A nanobody against a Methanobacteriaceae plasmid stabilization system protein

The starting design was a 122-residue nanobody that sat with all three of its binding loops, the CDRs, against a plasmid stabilization system protein from Methanobacteriaceae. All structures and binding effects described here were computed, not measured. Residues are numbered sequentially along each chain, without an antibody numbering scheme.

Target sequence: MINMELEFKHSALKQLKSYKKKNPIAYKIIREQLGEVVKNPEDIRYKKVKRYPKYKRARKGNYRICFKVVDNCIYIGRIENRSKAYN

Starting nanobody: DVQLVESGGGLVQAGGSLRLSCAASGFKFSGRSMYWGRQAPGKGREWVSGINHDGDDIAYASSVKGRFTISRDNAKNTLYLQMNNLKPEDTALYYCARRSFGDLPDIDEWYWGQGTQVTVSS

Predicted starting complex, target first:
């Protein structure tokens, strides 16, 4: 079991804070995704991000988390919502 | 134990400069984002600036942008804040901080130091 910690790009942290305040349902989904990534960041399901090949993405429903591993930390670069145009 | 020890504060005339340092220990500094915050007398804590692990993601509060510069030296486990063109409104206890991401995702918890006092006289 890897003892990984979380870190965030500033813009990603702002996104997460906004979800926590304005959309608790989305926040819960994103939080669960983060937990899964921390437990197994090398999961084969996480695909590389073509434009930023040091990053991988974890997807659950309409939400994607782009992350990379830095030392003992998982660095979250972006949180994406593919259905945001309809909300 | 996570330890953050600030230094470099003092009394300075308006328009002057100070350079703050924060010595970090008890964690892998090179992998963590680091932050400066401040607290003026009778006010709440205010975020001032942040810098990610390798220095390619830097942000400033609007009140200090253009005057303050955050930097880090990962070989020395040290965070810096260069403060130029200081104003009386910058008078505050300045502290460095690291987020504590204990149980996911408690993003509002922090480790911070005891602070270093900056006083800017008019």
């Amino acid at each position: 079991m890897i003892n990984m910690e979380l870190e965030f790009k500033h813009s990603a942290l702002k996104q997460l804070k906004s979800y926590k305040k304005k959309n608790p349902i989305a926040y819960k989904i994103i939080r669960e995704q983060l937990g899964e990534v921390v437990k197994n960041p090398e999961d084969i399901r996480y695909k590389k991000v073509k434009r930023y090949p040091k990053y991988k993405r974890a997807r659950k429903g309409n939400y994607r988390i782009c992350f990379k591993v830095v030392d003992n930390c998982i660095y979250i670069g972006r949180i994406e919502n593919r259905s945001k145009a309809y909300n | 134990d996570v330890q953050l020890v600030e230094s470099g504060g003092g009394l300075v005339q308006a328009g002057g400069s100070l350079r703050l340092s924060c010595a970090a220990s008890g964690f892998k500094f090179s992998g963590r984002s680091m932050y400066w915050g401040r607290q003026a007398p009778g006010k709440g804590r205010e975020w001032v600036s942040g810098i990610n692990h390798d220095g390619d993601d830097i942000a400033y509060a609007s009140s200090v942008k253009g005057r303050f510069t955050i930097s880090r030296d990962n070989a020395k486990n040290t965070l810096y804040l260069q403060m130029n063109n200081l104003k009386p409104e910058d008078t505050a206890l300045y502290y460095c901080a690291r987020r504590s991401f204990g149980d996911l995702p408690d993003i509002d918890e922090w480790y911070w130091g005891q602070g270093t006092q900056v006083t800017v006289s008019s």

CDR1 lay against a target strand, where binder Arg32 formed salt bridges with target Glu5 and Glu7, and binder Ser33 hydrogen-bonded to that same Glu7. In CDR2, Asn52 and His53 met target Tyr75, while Asp57 and Ala59 met target His10. CDR3 stretched from the target's strand residues Glu5 to Phe8 across to its helical residues Leu13, Leu16, Lys17 and Lys20. Each candidate added one mutation to the current lead, the best design up to that point, and was compared with it.

1. Mutating Arg99 to Ile in CDR3 made predicted binding weaker. The arginine had rested against target Leu13, close to the like charge of target Lys17. Removing that repulsion might sound helpful, but the candidate could not be placed reliably on the target, leaving no contacts to explain the result. The starting design remained the current lead.

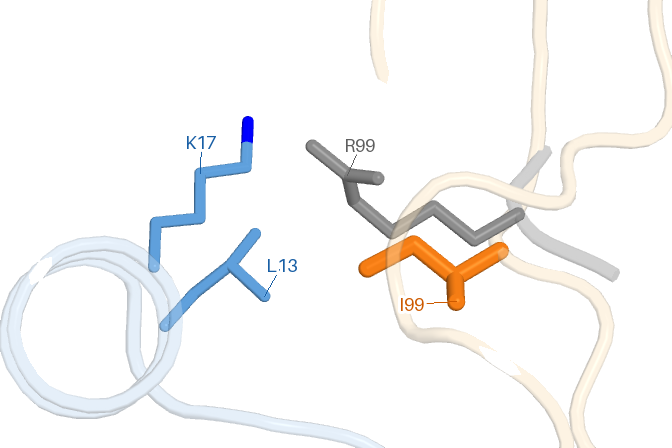
Binder Arg99 to Ile is shown with the old side chain in gray, the new one in orange, and target Leu13 and Lys17 in blue. Throughout, dashed lines are the polar contacts of just the one model drawn; the text goes by what most predictions agree on, which may be fewer bonds.

2. With Asn52 to Val in CDR2, computed binding went down. Asparagine had both leaned on target Tyr75 and hydrogen-bonded to it. Valine's side chain cannot form such a bond, which may have mattered, although the modelled complex was too uncertain to show this. Asn52 stayed.

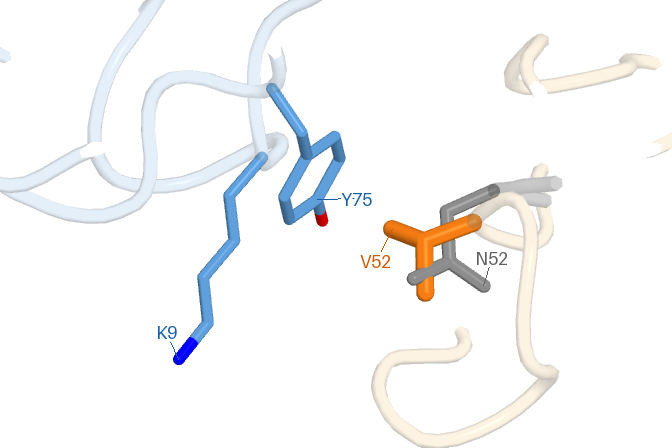
Binder Asn52 to Val appears beside target Lys9 and Tyr75.

3. Ser33 to Lys in CDR1 was predicted to impair binding. Serine had hydrogen-bonded to target Glu7 through its backbone and its hydroxyl. Lysine offered a complementary charge, yet no dependable binding arrangement emerged, perhaps because a long side chain did not fit so close to the strand. The mutation was dropped.

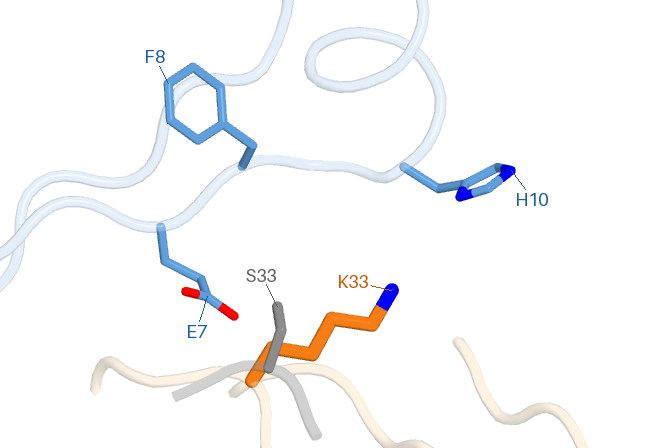
Binder Ser33 to Lys is drawn with target Glu7, Phe8 and His10.

4. Pro105 to Ser in CDR3 made predicted binding much stronger. Proline had only grazed target Tyr27 and Arg31, and serine likewise only brushed target Lys20 and Arg31. The new contacts appeared next door: binder Asp103 gained a salt bridge and a backbone hydrogen bond to target Arg31, and the backbone of binder Leu104 bonded to target Tyr27. Proline restricts backbone geometry, so replacing it probably let the loop settle against the helix. Binder Lys28 lost its contact with target Asp71, and binder Arg98 its salt bridge with target Glu5, but the gains apparently outweighed these losses. This candidate became the current lead.

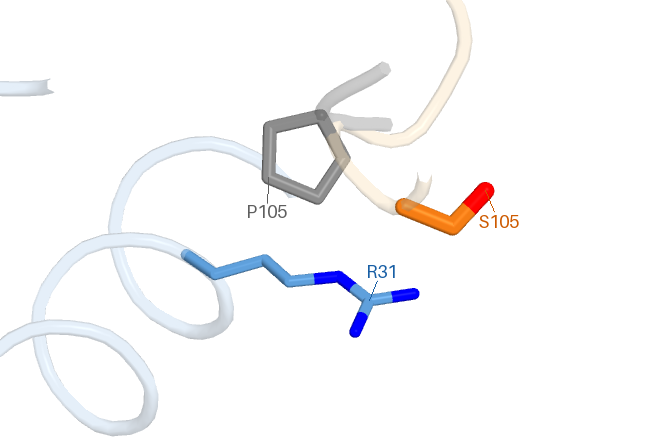
Binder Pro105 to Ser is shown near target Arg31, with the old binder laid onto the new pose.

5. Computed binding went up with Ser33 to Thr. Threonine kept the backbone and side-chain hydrogen bonds to target Glu7, so the contacts alone did not explain the gain. Its extra methyl group may have filled a little space or steadied the hydroxyl. Thr33 was carried forward alongside Ser105.

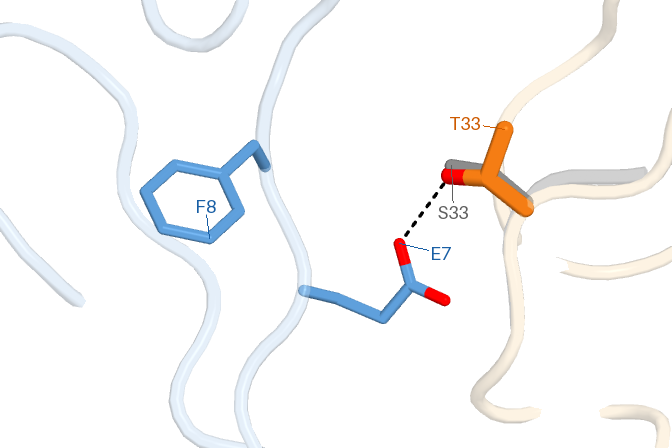
Binder Ser33 to Thr appears with target Glu7 and Phe8.

6. Changing Asp57 to Tyr in CDR2 sent computed binding sharply down. Aspartate had hydrogen-bonded to the backbone of target His10, whereas tyrosine simply lay against that residue. Hydrogen bonds also disappeared between the binder's Gly31 backbone and target Asp71, its Thr33 side chain and target Glu7, and its Asn52 and target Tyr75. The bulky ring may have displaced CDR1 and CDR2, and a new salt bridge from binder Asp108 to target Lys17 did not compensate. Asp57 was retained.

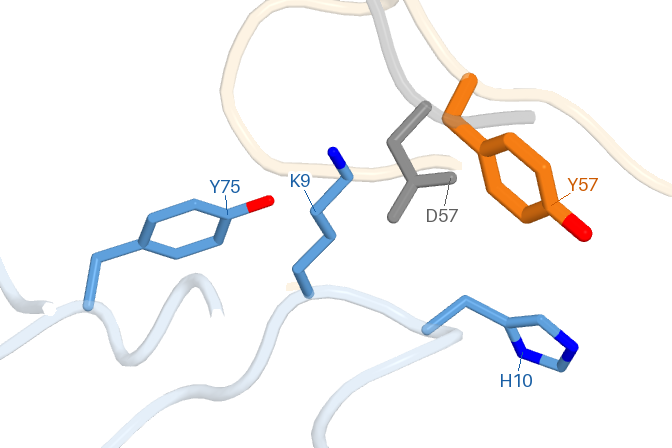
Binder Asp57 to Tyr is shown among target Lys9, His10 and Tyr75.

7. Predicted binding was weaker after Asp103 to Glu in CDR3. The backbone hydrogen bond to target Arg31 survived, but the salt bridge did not. Binder Leu104 also lost its packing against target Phe8 and its backbone bond to target Tyr27. Since the charge was unchanged, the extra methylene probably spoiled the local geometry. The current lead kept Asp103.

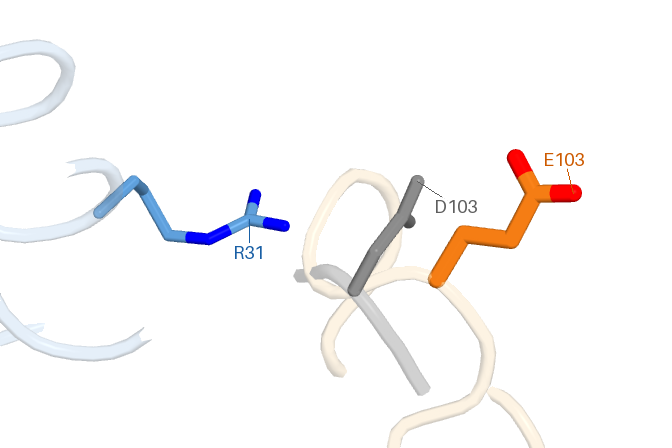
Binder Asp103 to Glu is drawn next to target Arg31.

8. Phe101 to Met in CDR3 was predicted to impair binding severely. The phenyl ring had contacted target Leu6, Glu7, Phe8 and Leu13, of which methionine reached only Phe8. The backbone bond from binder Asp103 to target Arg31 was lost too, as was the contact of binder Ile107 with target Lys20. A flexible hydrophobic chain seemed a poor substitute for a broad, rigid ring, and Phe101 stayed.

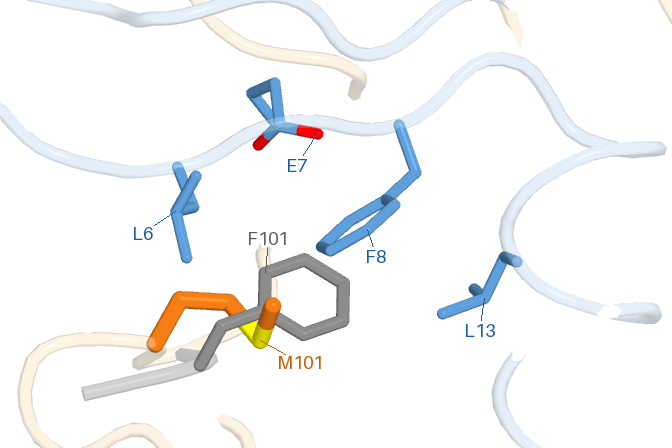
Binder Phe101 to Met appears with target Leu6, Glu7, Phe8 and Leu13.

9. With Arg99 to Trp, predicted binding was far weaker. The mutation put a large aromatic group where arginine had lain beside target Leu13 and Lys17. Crowding was a possible cause, but the complex was not modelled with enough certainty to tell. The candidate was set aside.

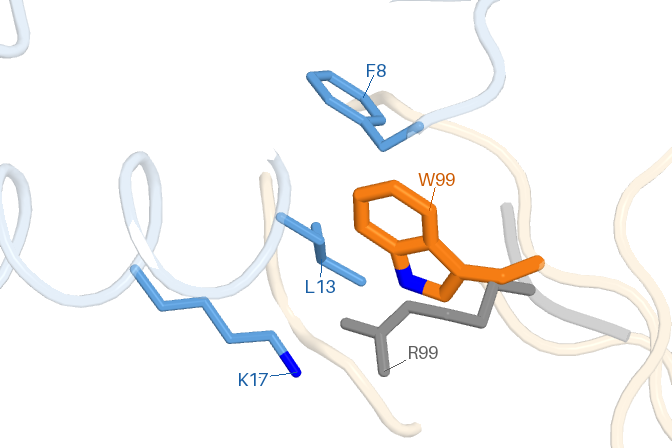
Binder Arg99 to Trp is shown with target Phe8, Leu13 and Lys17.

10. Computed binding went down steeply with Thr33 to Arg. The hydroxyl that had bonded to target Glu7 was gone, and the nanobody had no trustworthy placement. Together with the earlier lysine, this suggested that the site suited a small hydrogen-bonding group better than a long positive one, despite the neighbouring acid. Thr33 remained.

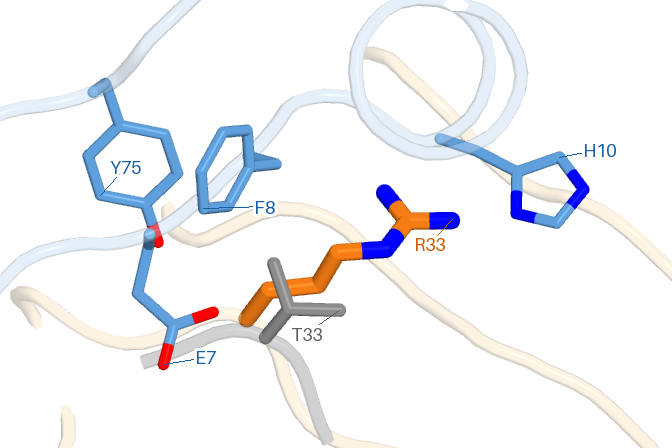
Binder Thr33 to Arg is drawn among target Glu7, Phe8, His10 and Tyr75.

11. Asn52 to Met left predicted binding much weaker. Like valine, methionine lacked the amide that had bonded to target Tyr75, and again the new contacts could not be read with confidence. Losses with both a branched and a flexible nonpolar side chain pointed to a role for the polar contact. Asn52 was kept.

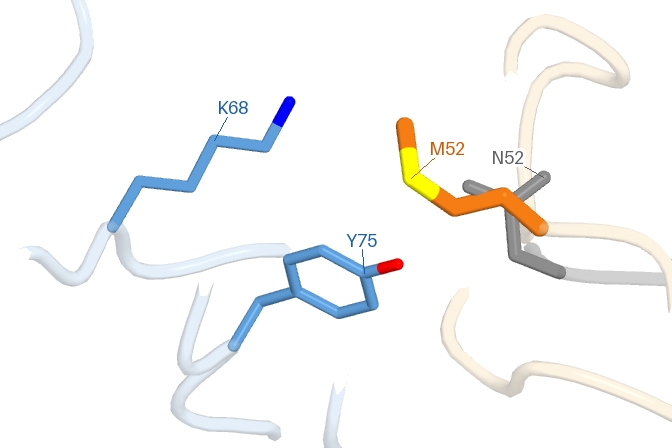
Binder Asn52 to Met appears beside target Lys68 and Tyr75.

12. Arg99 to Gly was predicted to impair binding greatly. Glycine removed the side chain that had touched target Leu13, and no reliable complex resulted. Crowding could not account for this loss. With isoleucine, tryptophan and glycine all disfavored, arginine's long, slender shape and charged tip may have supported the interface or CDR3 itself. It stayed in the current lead.

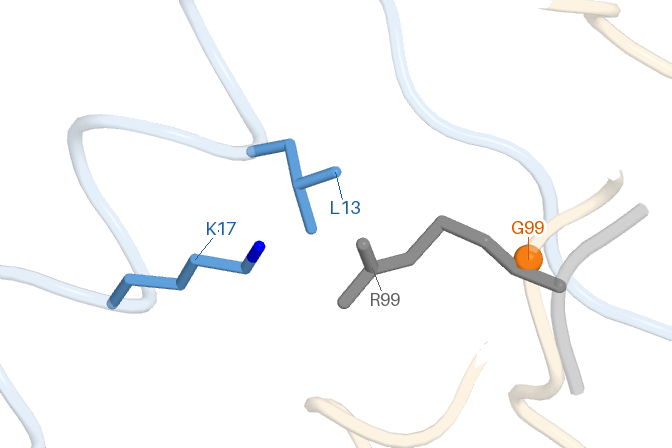
Binder Arg99 to Gly is shown near target Leu13 and Lys17.

13. After Asp57 to Gln, computed binding went far down. Glutamine only skimmed target Lys9, His10 and Tyr75, without aspartate's bond to the His10 backbone. Binder Gly31 and Asn52 again lost their hydrogen bonds to target Asp71 and Tyr75, respectively, and binder Arg32 no longer packed against target Glu7. Both replacements at position 57 were larger and neutral, so aspartate's short reach, its charge or both may have mattered. The mutation was not kept.

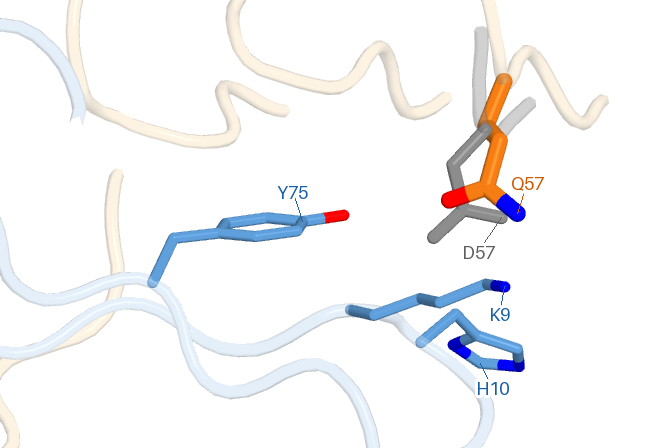
Binder Asp57 to Gln is drawn with target Lys9, His10 and Tyr75.

14. Predicted binding was much weaker with Phe101 to Asp. In place of the ring's broad, largely hydrophobic contact, aspartate sat against target Glu5, a like charge. The interface shifted: binder Trp47 met target His10, and binder Arg99 left target Lys17 to reach target Phe8 and the Leu6 backbone. Backbone bonds from binder Thr33 to target Glu7 and from binder Asp103 to target Arg31 were lost. Poorer packing and charge repulsion probably both contributed, and Phe101 was retained.

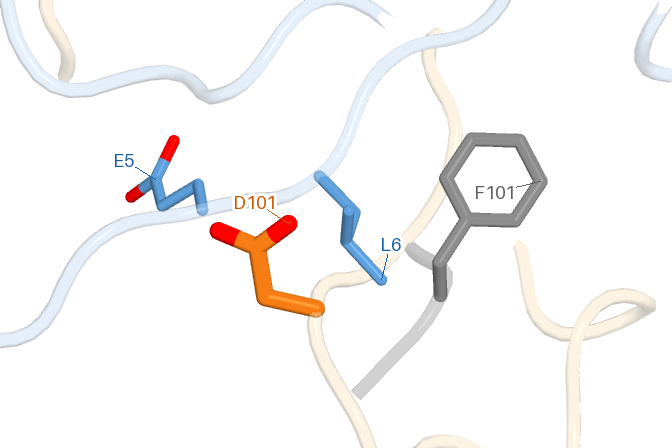
Binder Phe101 to Asp appears with target Glu5 and Leu6, with the old binder laid onto the new pose.

15. Gly31 to Pro in CDR1 was predicted to improve binding. Glycine had made a backbone hydrogen bond to target Asp71, whereas proline nestled against target Val70, Asp71 and Cys73. Binder Ser30 lost its hydrogen bond to target Asp71, but binder Lys28 gained a salt bridge to it. The ring plausibly added nonpolar contact while stiffening the loop in a suitable shape. Pro31 joined Thr33 and Ser105 in the current lead.

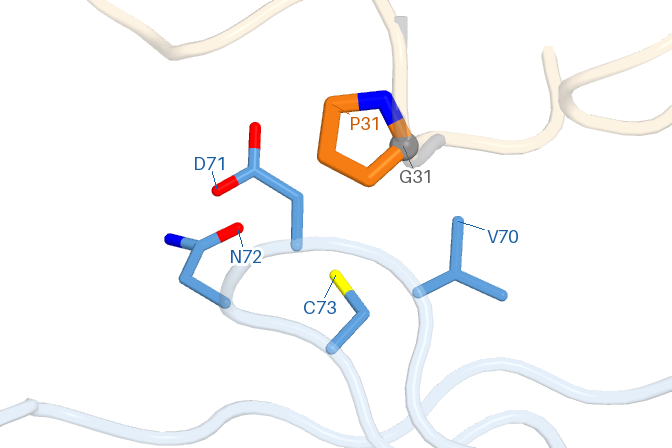
Binder Gly31 to Pro is shown against target Val70, Asp71, Asn72 and Cys73.

16. With Pro31 to Ser, computed binding went down sharply. Serine still touched target Val70 and Cys73 and added a hydrogen bond to target Asn72, but it lost contact with target Asp71. Salt bridges from binder Lys28 to target Asp71 and from binder Asp103 to target Arg31 also disappeared. Proline's rigidity may therefore have helped position more than its own loop. Pro31 stayed.

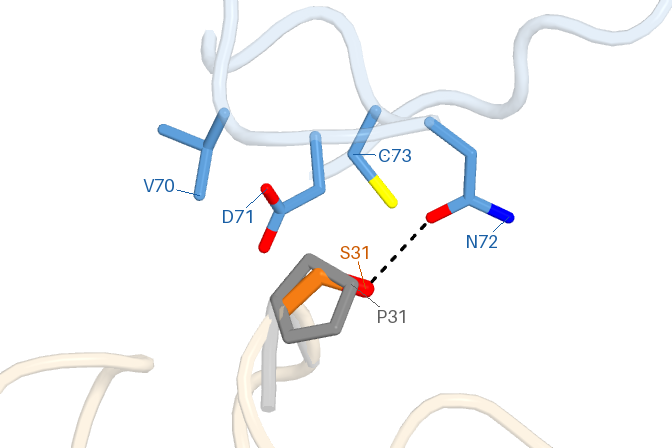
Binder Pro31 to Ser is shown against target Val70, Asp71, Asn72 and Cys73.

The best design overall was candidate 15, which combined Gly31 to Pro, Ser33 to Thr and Pro105 to Ser. Its predicted binding was much stronger than that of the starting design, and its interface was modelled with confidence.

Final nanobody: DVQLVESGGGLVQAGGSLRLSCAASGFKFSPRTMYWGRQAPGKGREWVSGINHDGDDIAYASSVKGRFTISRDNAKNTLYLQMNNLKPEDTALYYCARRSFGDLSDIDEWYWGQGTQVTVSS

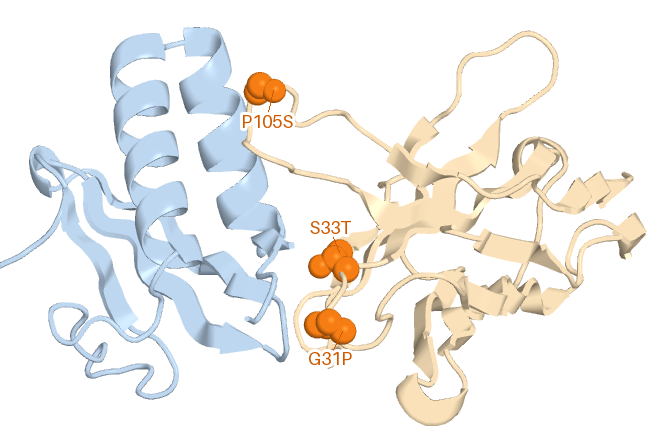
The whole final complex is shown with the target in pale blue, the binder in pale orange, and the side chains that differ from the start as orange spheres.

Along the target's strands and the adjoining loop, the predictions favored a close fit with well-placed polar groups. In CDR1, that meant proline at 31 against target Val70, Asp71 and Cys73, and a small hydroxyl side chain at 33, preferably threonine, for target Glu7. In CDR2, it meant the Asn52 amide for target Tyr75 and the short Asp57 carboxylate for the backbone of target His10. Binder Lys28 and Arg32 supplied salt bridges, and binder His53, Leu104 and Ile107 supplied packing, although none of these was varied.

In CDR3, the predictions favored arginine at 99 despite the nearby target Lys17, a phenyl ring at 101 over target Leu6, Phe8 and Leu13, and aspartate at 103 for target Arg31. They preferred serine to proline at 105, whose backbone bonded to target Lys20 in the final model, so the value of proline depended on where it sat. They argued against long positive side chains at binder position 33, nonpolar ones at 52, larger neutral ones at 57, and giving up the ring at 101 or the proline at 31. Even lengthening the acid at 103 by a single carbon weakened predicted binding, suggesting that a matching charge also needed the right reach.